Scientist: The target is a DUF2442 domain-containing protein from Geobacteraceae: MYWDVISATVTNHLEFSVTFADGLSGRVKLLPTHLHGVFAPLGDPDMFNRLQVSDGFVSWPGNIDLAPDAMYEAIRRDGEWLLD

The starting antibody Fv, numbered sequentially along each chain, is: VH: QVQLVQSGAEVKKPGASVKVSCKASGYTSLSQRISWVRQAPGQGIEWMGWIRPLNGRPNYAQKVQGRVTMTTDRSTSTAYMDLRSLRSDDTAVYYCARRLAYYPDVSDDEYYMEVWGQGTTVTVSS VL: DVVMTQSPLSLPVTLGQPASISCRSSQSLELGKGYTFLNWFQQRPGQSPRRLIYKASNRDSGVPDRFSGSGSGTDFTLKISRVEAEDVGFYYCMQDLQRLDTFGGGTKVEIK

Structure prediction before any mutation:
């Protein structure tokens, strides 16, 4: 799919850059207000820095996934995706 | 409300193939992954693999690698597991299970919700 | 793969008495400080599995408070404080830290 993530790189705490299969790129930032529920562990840099690309998804250990089609649309529209 | 409805029981001979379906109702999307597990009579749960419906990419357990194909049809909200070259030790109840990926409109409770199909009995006998 | 080992494999219990099931993983299931990726499932006879506990000690929605989970690192325990007839069945631990989820071999709980 054109919204498959092909690379992702942590750029700052709670921040990463992403490139999609069609060459679109942008940044994703998790605001501290997003760190609840399944995302709470990502507040630990040791956890956040384990970000990886898995089958076209950005994911962390414990099967914490972000939907790439939603990410793609936000980045296409705004140049970034802020999760609050 | 979400339900996973699996196809009916199958009786197969060694060397045949079986294709089990898993249809999601109540929602139109199979968002994060559909996992497939099986349970032989009197045995524990064995993980077979999972597929991401959004892009159709599967991940298979090593024991079934090369014999299994997992696919999805997003238009019908249906996942499929095709197991080939059946052996008598493939006799089991096969289950699908679902988890959602994160979307902005999905609550934490929905994201954690784990839904299982009712199971599909596959019997492989001579 | 992360190997999950359960004991006992069979657990005959008396109604109203406590029951305890152990699970050991081949690798630590802890990541960061205090995050543990261990789950417990119940499978009643003739039914599909049901998650009871996630993140080692958190009860899933609708799970009775007689079920509790504890442990960290590689050693985990599921306890049933007072066994009821409906608790008969199989219990599995499962890790979801690694991409390929793996289950323990199961523990059969039955009334003696």
């Amino acid at each position: 799919m054109y919204w498959d993530v092909i690379s992702a790189t942590v750029t700052n705490h709670l921040e990463f850059s992403v490139t999609f299969a069609d060459g679109l790129s942008g940044r994703v930032k998790l605001l501290p207000t997003h760190l609840h529920g399944v995302f709470a562990p990502l507040g630990d840099p040791d956890m956040f820095n384990r970000l990886q690309v898995s089958d076209g998804f950005v994911s962390w250990p414990g099967n914490i996934d972000l939907a790439p089609d939603a990410m793609y649309e936000a980045i296409r529209r705004d140049g970034e995706w802020l999760l609050d | 409300q979400v339900q996973l409805v699996q196809s009916g029981a199958e009786v197969k001979k060694p060397g045949a193939s079986v294709k089990v379906s898993c249809k999601a109702s109540g929602y139109t999307s199979l968002s994060q992954r559909i996992s497939w597990v099986r349970q032989a009579p009197g045995q524990g749960i064995e993980w077979m693999g999972w597929i991401r419906p959004l892009n159709g990419r599967p991940n298979y357990a090593q024991k079934v690698q090369g014999r299994v194909t997992m696919t999805t049809d997003r238009s019908t909200s249906t996942a499929y597991m095709d197991l080939r070259s059946l052996r008598s030790d493939d006799t089991a109840v096969y289950y699908c299970a679902r988890r959602l990926a994160y979307y902005p409109d999905v609550s934490d409770d929905e994201y954690y919700m784990e839904v299982w199909g009712q199971g599909t009995t596959v019997t492989v006998s001579s | 793969d992360v190997v999950m080992t359960q004991s006992p494999l069979s657990l005959p219990v008396t109604l109203g008495q406590p029951a305890s099931i152990s699970c050991r993983s081949s690798q630590s299931l802890e990541l960061g400080k205090g995050y543990t990726f261990l789950n417990w499932f119940q499978q009643r006879p003739g039914q599909s599995p049901r998650r009871l506990i996630y993140k080692a000690s958190n009860r899933d929605s609708g799970v009775p408070d007689r079920f509790s989970g504890s442990g960290s690192g590689t050693d985990f325990t599921l306890k049933i404080s007072r066994v009821e007839a409906e608790d008969v069945g199989f219990y599995y631990c499962m890790q979801d830290l690694q991409r390929l989820d793996t289950f323990g071999g199961g523990t059969k709980v039955e009334i003696k």

Colleague: The structures and every effect on binding are computed predictions, not measurements.

Scientist: Do H:S31R and L:L31N together help or hurt?

Colleague: They are predicted to hurt badly, leaving no reliable pose. In the parent, H:Ser31 only grazes the target's Phe57, while L:Leu31 in CDR-L1 packs against its Met47, Arg50 and Pro61. Polar asparagine may suit that patch poorly, but the two mutations can't be separated here.

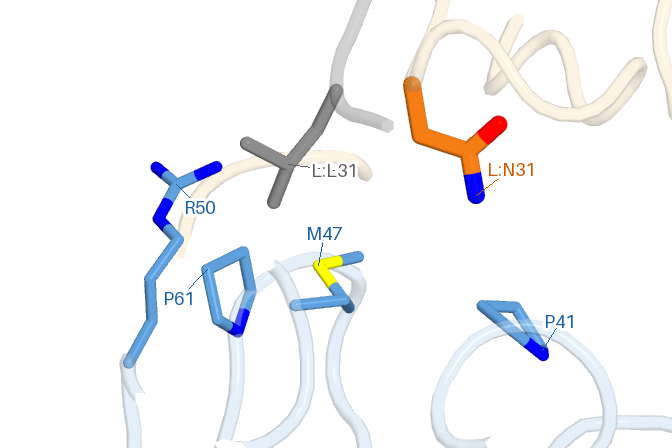
L:L31N near target Pro41, Met47, Arg50 and Pro61, with the old side chain gray, the new one orange and target residues blue. Throughout, dashed lines are the polar contacts of just the one model drawn; only those that persist from model to model count as bonds in the text.

Scientist: Would L:K33E compromise the hold on the target?

Colleague: Yes, the modelled hold weakens. Either residue hydrogen-bonds through its backbone to target Asp44, but glutamate may be repelled by that acid. Elsewhere, H:Gln32 loses target Asp65, and H:Arg52 loses its salt bridge to target Asp55.

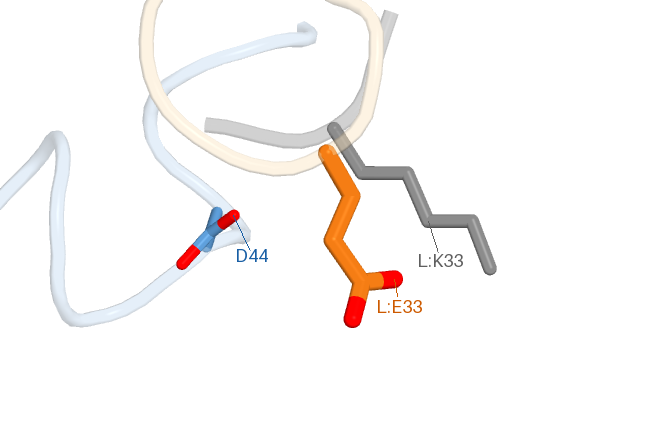
L:K33E beside target Asp44.

Scientist: True or false: L:D96M strengthens binding.

Colleague: False; predicted binding gets weaker. L:Asp96 in CDR-L3 skims the target's Gly62 and Asn63, whereas methionine packs on Gly62 and forms a backbone hydrogen bond with it. The same heavy-chain contacts disappear, but the local gains leave the drop unexplained.

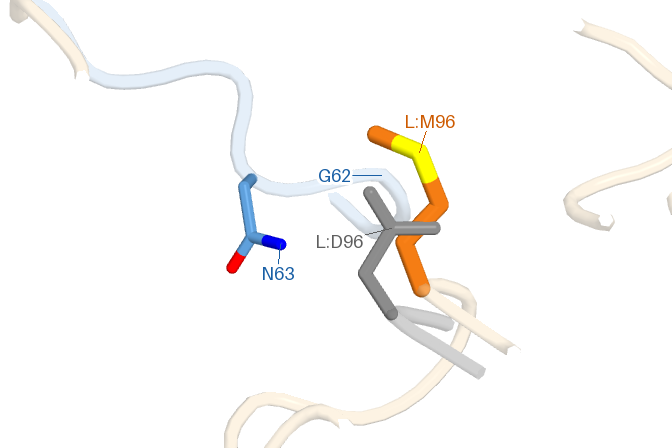
L:D96M beside target Gly62 and Asn63.

Scientist: Should H:L54F with H:N55R be avoided?

Colleague: Yes, computed binding drops. In CDR-H2, H:Leu54 nestles among the target's Trp3, Phe57, Pro68 and Asp69, and H:Asn55 hydrogen-bonds to its Asp4 and Asp55 backbone. Phenylalanine packs only on target Met1, and arginine makes just glancing contact. The larger pair probably doesn't fit.

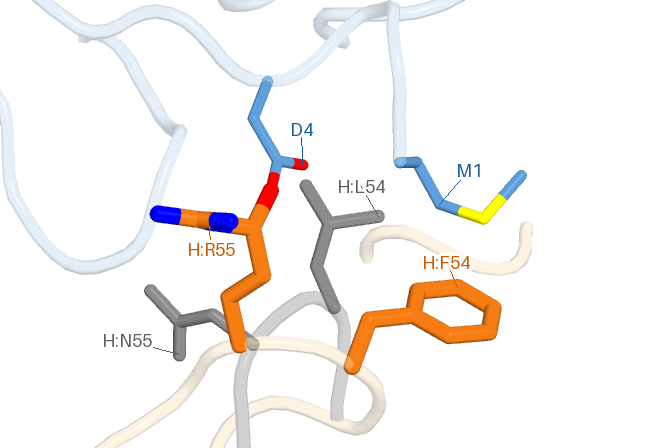
H:L54F and H:N55R near target Met1 and Asp4, with the old binder overlaid on the new pose.

Scientist: How do H:Y102D and L:L31F affect affinity?

Colleague: Predicted affinity falls sharply, with no dependable pose. H:Tyr102 in CDR-H3 lies against the target's His34, Phe39, Leu66 and Trp81, a largely hydrophobic pocket ill-suited to aspartate. Phenylalanine might also crowd L:Leu31's site, so either could be responsible.

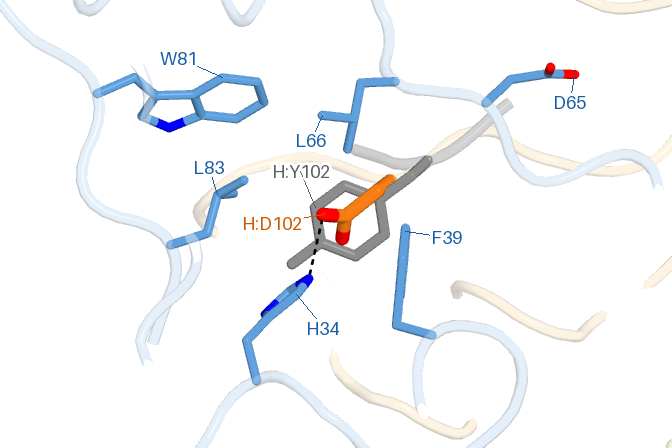
H:Y102D with target His34, Phe39, Asp65, Leu66, Trp81 and Leu83.

Scientist: Does L:F37S help or hurt?

Colleague: It hurts greatly in the prediction, and no convincing complex forms. L:Phe37 in CDR-L1 covers target Met47 and Gly62. Small, polar serine presumably can't replace that ring's packing.

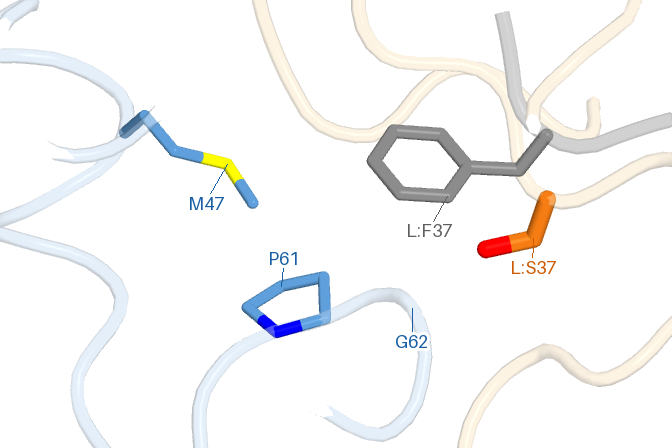
L:F37S near target Met47, Pro61 and Gly62.

Scientist: Would L:L31N with L:D96M loosen the hold?

Colleague: Yes, severely by prediction; the pose becomes uncertain. L:D96M alone costs less, which suggests that losing leucine's packing on target Met47, Arg50 and Pro61 adds real damage.

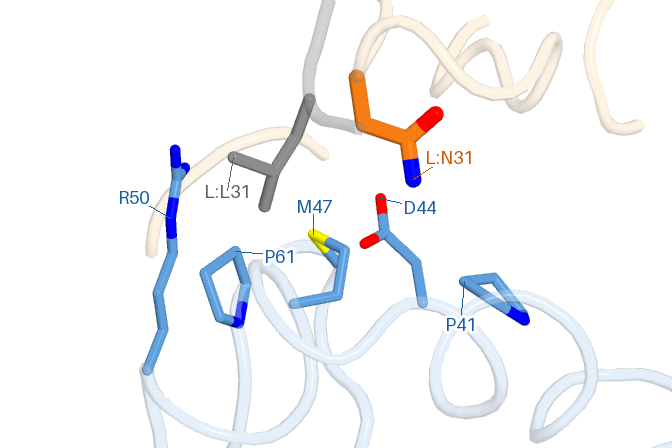
L:L31N near target Pro41, Asp44, Met47, Arg50 and Pro61.

Scientist: True or false: L:Y35N with L:D96E improves binding.

Colleague: False; modelled binding is essentially unchanged. L:Tyr35 rests on target Ala40 and Pro41, and asparagine keeps only Pro41. Glutamate makes methionine's contacts with target Gly62 and adds a hydrogen bond to Asn63, so gains may offset losses. The H:Gln32 contacts and the H:Arg52 bridge to Asp55 vanish here too, so their loss needn't be costly.

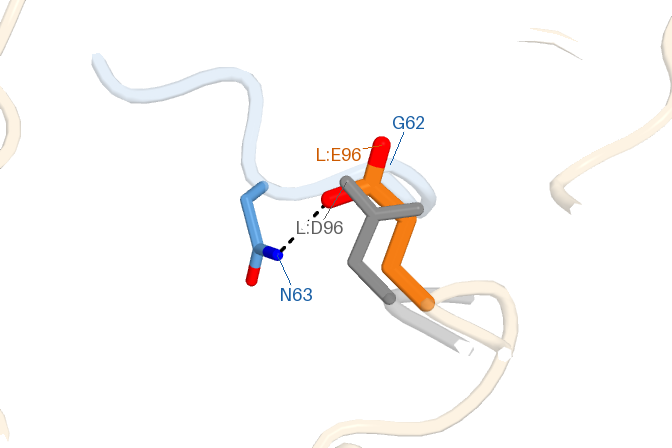
L:D96E beside target Gly62 and Asn63.

Scientist: Should H:R52L with L:R99S be avoided?

Colleague: Yes, predicted binding drops steeply, without a trustworthy pose. H:Arg52 in CDR-H2 pairs with the target's Asp55 and Asp65 and packs on its Phe57, while L:Arg99 hydrogen-bonds to its Ser54. Removing two positive charges facing an acidic surface is a plausible cause, though their shares are unknown.

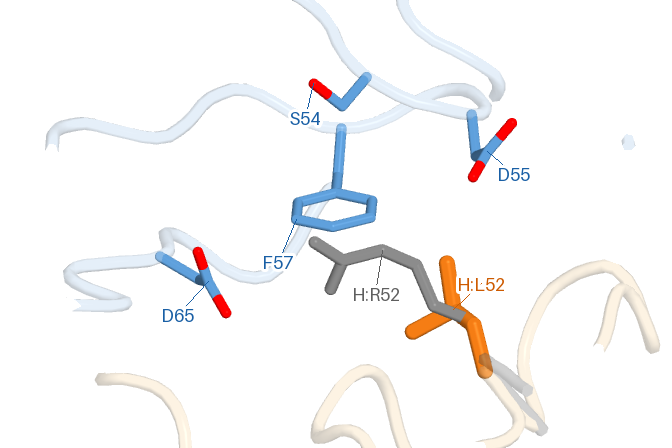
H:R52L with target Ser54, Asp55, Phe57 and Asp65.

Scientist: What does H:N59S do to affinity?

Colleague: Nothing discernible in the prediction. H:Asn59 hydrogen-bonds to target Asp55, and the shorter serine makes no lasting contact. That bond seems dispensable, perhaps because other CDR-H2 residues also engage Asp55.

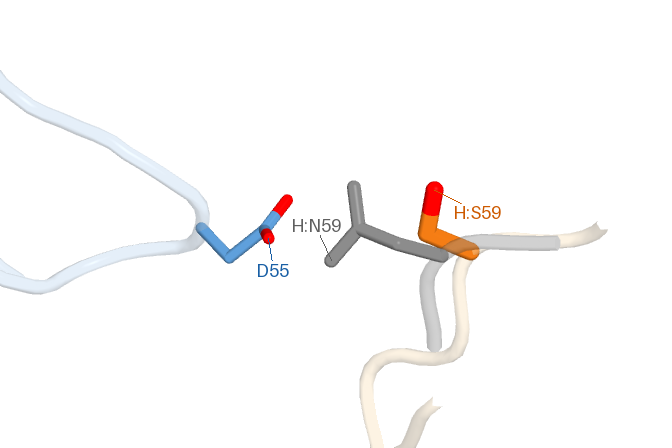
H:N59S near target Asp55.

Scientist: Do H:S31R and H:Y112R help or hurt?

Colleague: They are predicted to help greatly, and this variant becomes the parent. H:Arg31 has no stable target contact, and H:Arg112 in CDR-H3 only brushes target Gly37 and Val38, where tyrosine packed on Val38. Elsewhere, H:Trp50 gains a hydrogen bond to target Asp55, H:Asn55 packs on Met1 and H:Ala101 on Phe57, while H:Tyr102 loses Trp81.

The arginines' own contacts don't explain the gain. Added positive charge may suit this acidic target, but neither mutation can be credited alone.

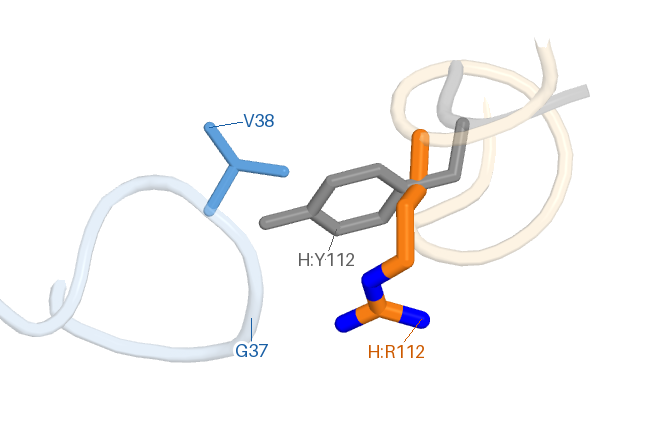
H:Y112R near target Gly37 and Val38.

Scientist: Would H:Y102W compromise the hold?

Colleague: Unlikely; the modelled hold tightens, and this becomes the parent. Tryptophan keeps tyrosine's packing on the target's His34, Phe39 and Leu66 and its backbone hydrogen bonds to Asp65 and Ala67. It also reaches target Trp81 and Leu83, so the larger ring probably fills the hydrophobic pocket better.

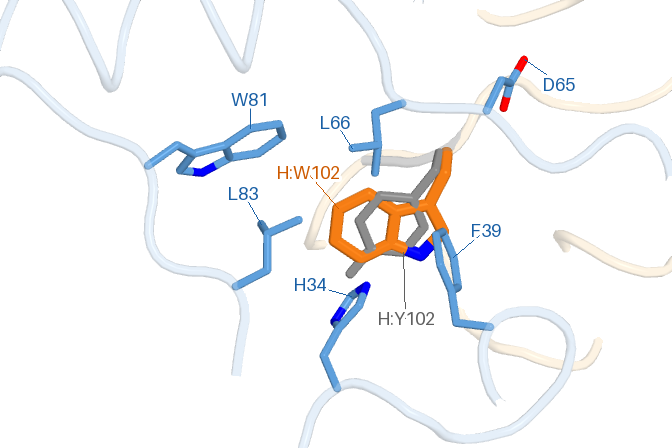
H:Y102W among target His34, Phe39, Asp65, Leu66, Trp81 and Leu83.

Scientist: True or false: H:R57K strengthens binding.

Colleague: False; predicted binding stays about level, so the parent keeps arginine. Both residues form a salt bridge from CDR-H2 to target Asp4 and pack on Asp55. Either long, positive side chain appears to serve.

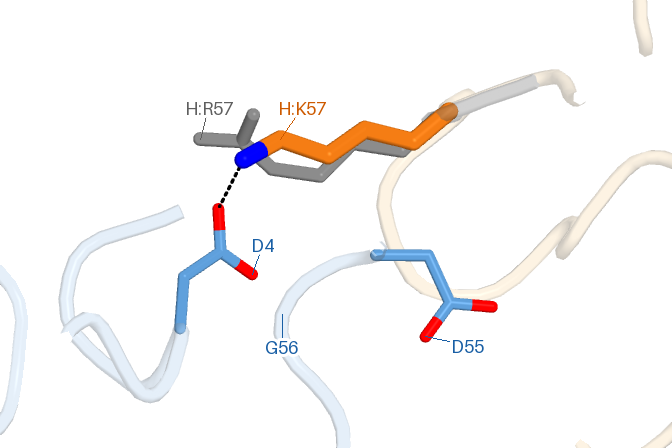
H:R57K near target Asp4, Asp55 and Gly56.

Scientist: Should H:L54F with H:R57L be avoided?

Colleague: Yes, computed binding drops heavily. Phenylalanine keeps the target's Phe57 and Pro68 and adds Ala67, but loses Trp3 and Asp69. H:Leu57 can't form the salt bridge to target Asp4 and loses steady contact, and H:Arg52 no longer pairs with target Asp65. Lost charge and extra bulk may both contribute.

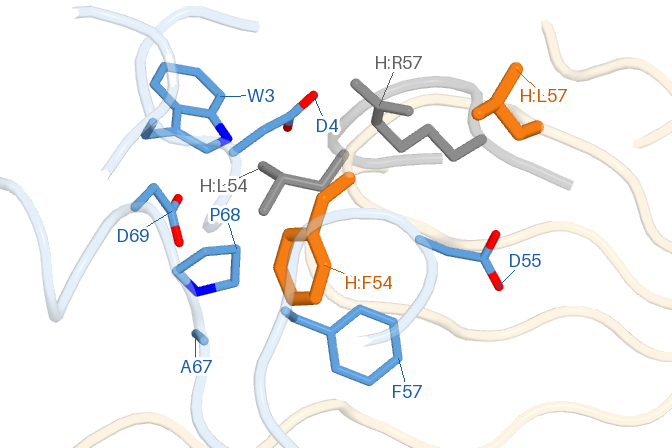
H:L54F and H:R57L with target Trp3, Asp4, Asp55, Phe57, Ala67, Pro68 and Asp69.

Scientist: How do H:N55Y and H:Y103V affect affinity?

Colleague: Predicted affinity decreases greatly. H:Tyr55 trades asparagine's hydrogen bonds to target Asp4 and Asp55 for packing on Trp3, Phe57, Pro68 and Asp69, plus a hydrogen bond to Asp69. Valine abandons H:Tyr103's packing on target Ala67, Asp69 and Ala70 and its hydrogen bond to Asp69. H:Trp50 and H:Arg52 also release target Asp55, suggesting that CDR-H2 shifts unfavorably.

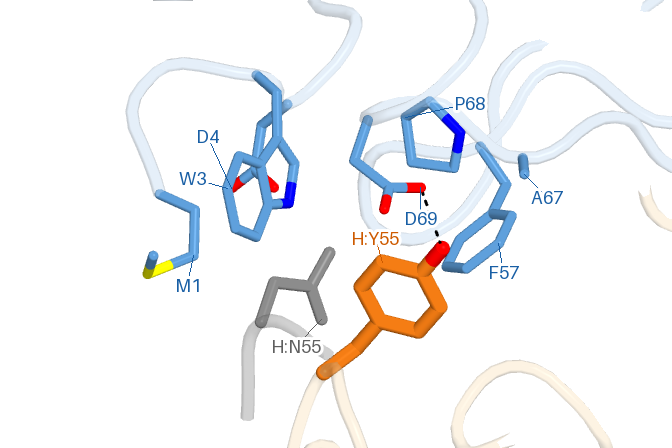
H:N55Y with target Met1, Trp3, Asp4, Phe57, Ala67, Pro68 and Asp69.

Scientist: Which design is best overall?

Colleague: The one carrying H:S31R, H:Y112R and H:Y102W, predicted to bind far better than the start: VH: QVQLVQSGAEVKKPGASVKVSCKASGYTSLRQRISWVRQAPGQGIEWMGWIRPLNGRPNYAQKVQGRVTMTTDRSTSTAYMDLRSLRSDDTAVYYCARRLAWYPDVSDDEYRMEVWGQGTTVTVSS VL: DVVMTQSPLSLPVTLGQPASISCRSSQSLELGKGYTFLNWFQQRPGQSPRRLIYKASNRDSGVPDRFSGSGSGTDFTLKISRVEAEDVGFYYCMQDLQRLDTFGGGTKVEIK

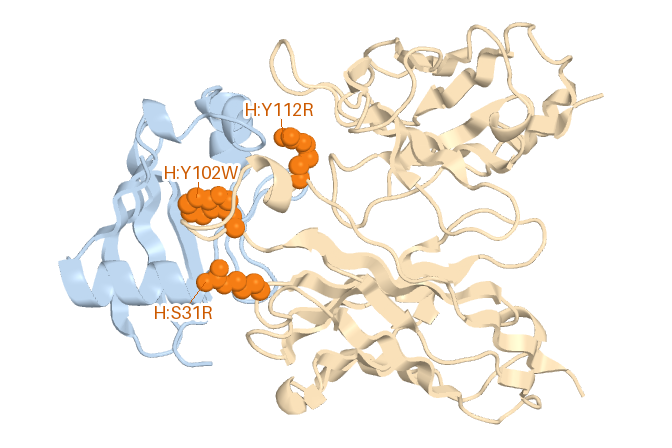
The final complex, with the target pale blue, the binder pale orange and side chains that differ from the start as orange spheres.

Scientist: What does this target want from a binder?

Colleague: The predictions favor a large aromatic at H:102, tryptophan over tyrosine, in the pocket lined by the target's His34, Phe39, Leu66, Trp81 and Leu83. They also favor hydrophobic packing around target Met47 and Pro61, from L:Phe37 and probably L:Leu31.

The target's Asp4, Asp55 and Asp65 appear to want positive partners: H:Arg52, and arginine or lysine at H:57. The arginines at H:31 and H:112 are favored as a pair. H:Leu54, H:Asn55 and H:Tyr103 look worth keeping, though that evidence comes from paired mutations, while H:59 tolerates serine.

The predictions disfavor glutamate at L:33, methionine at L:96, bulkier residues at H:54 and H:55, removing arginines that face the target's acids, and small polar replacements for the hydrophobic anchors.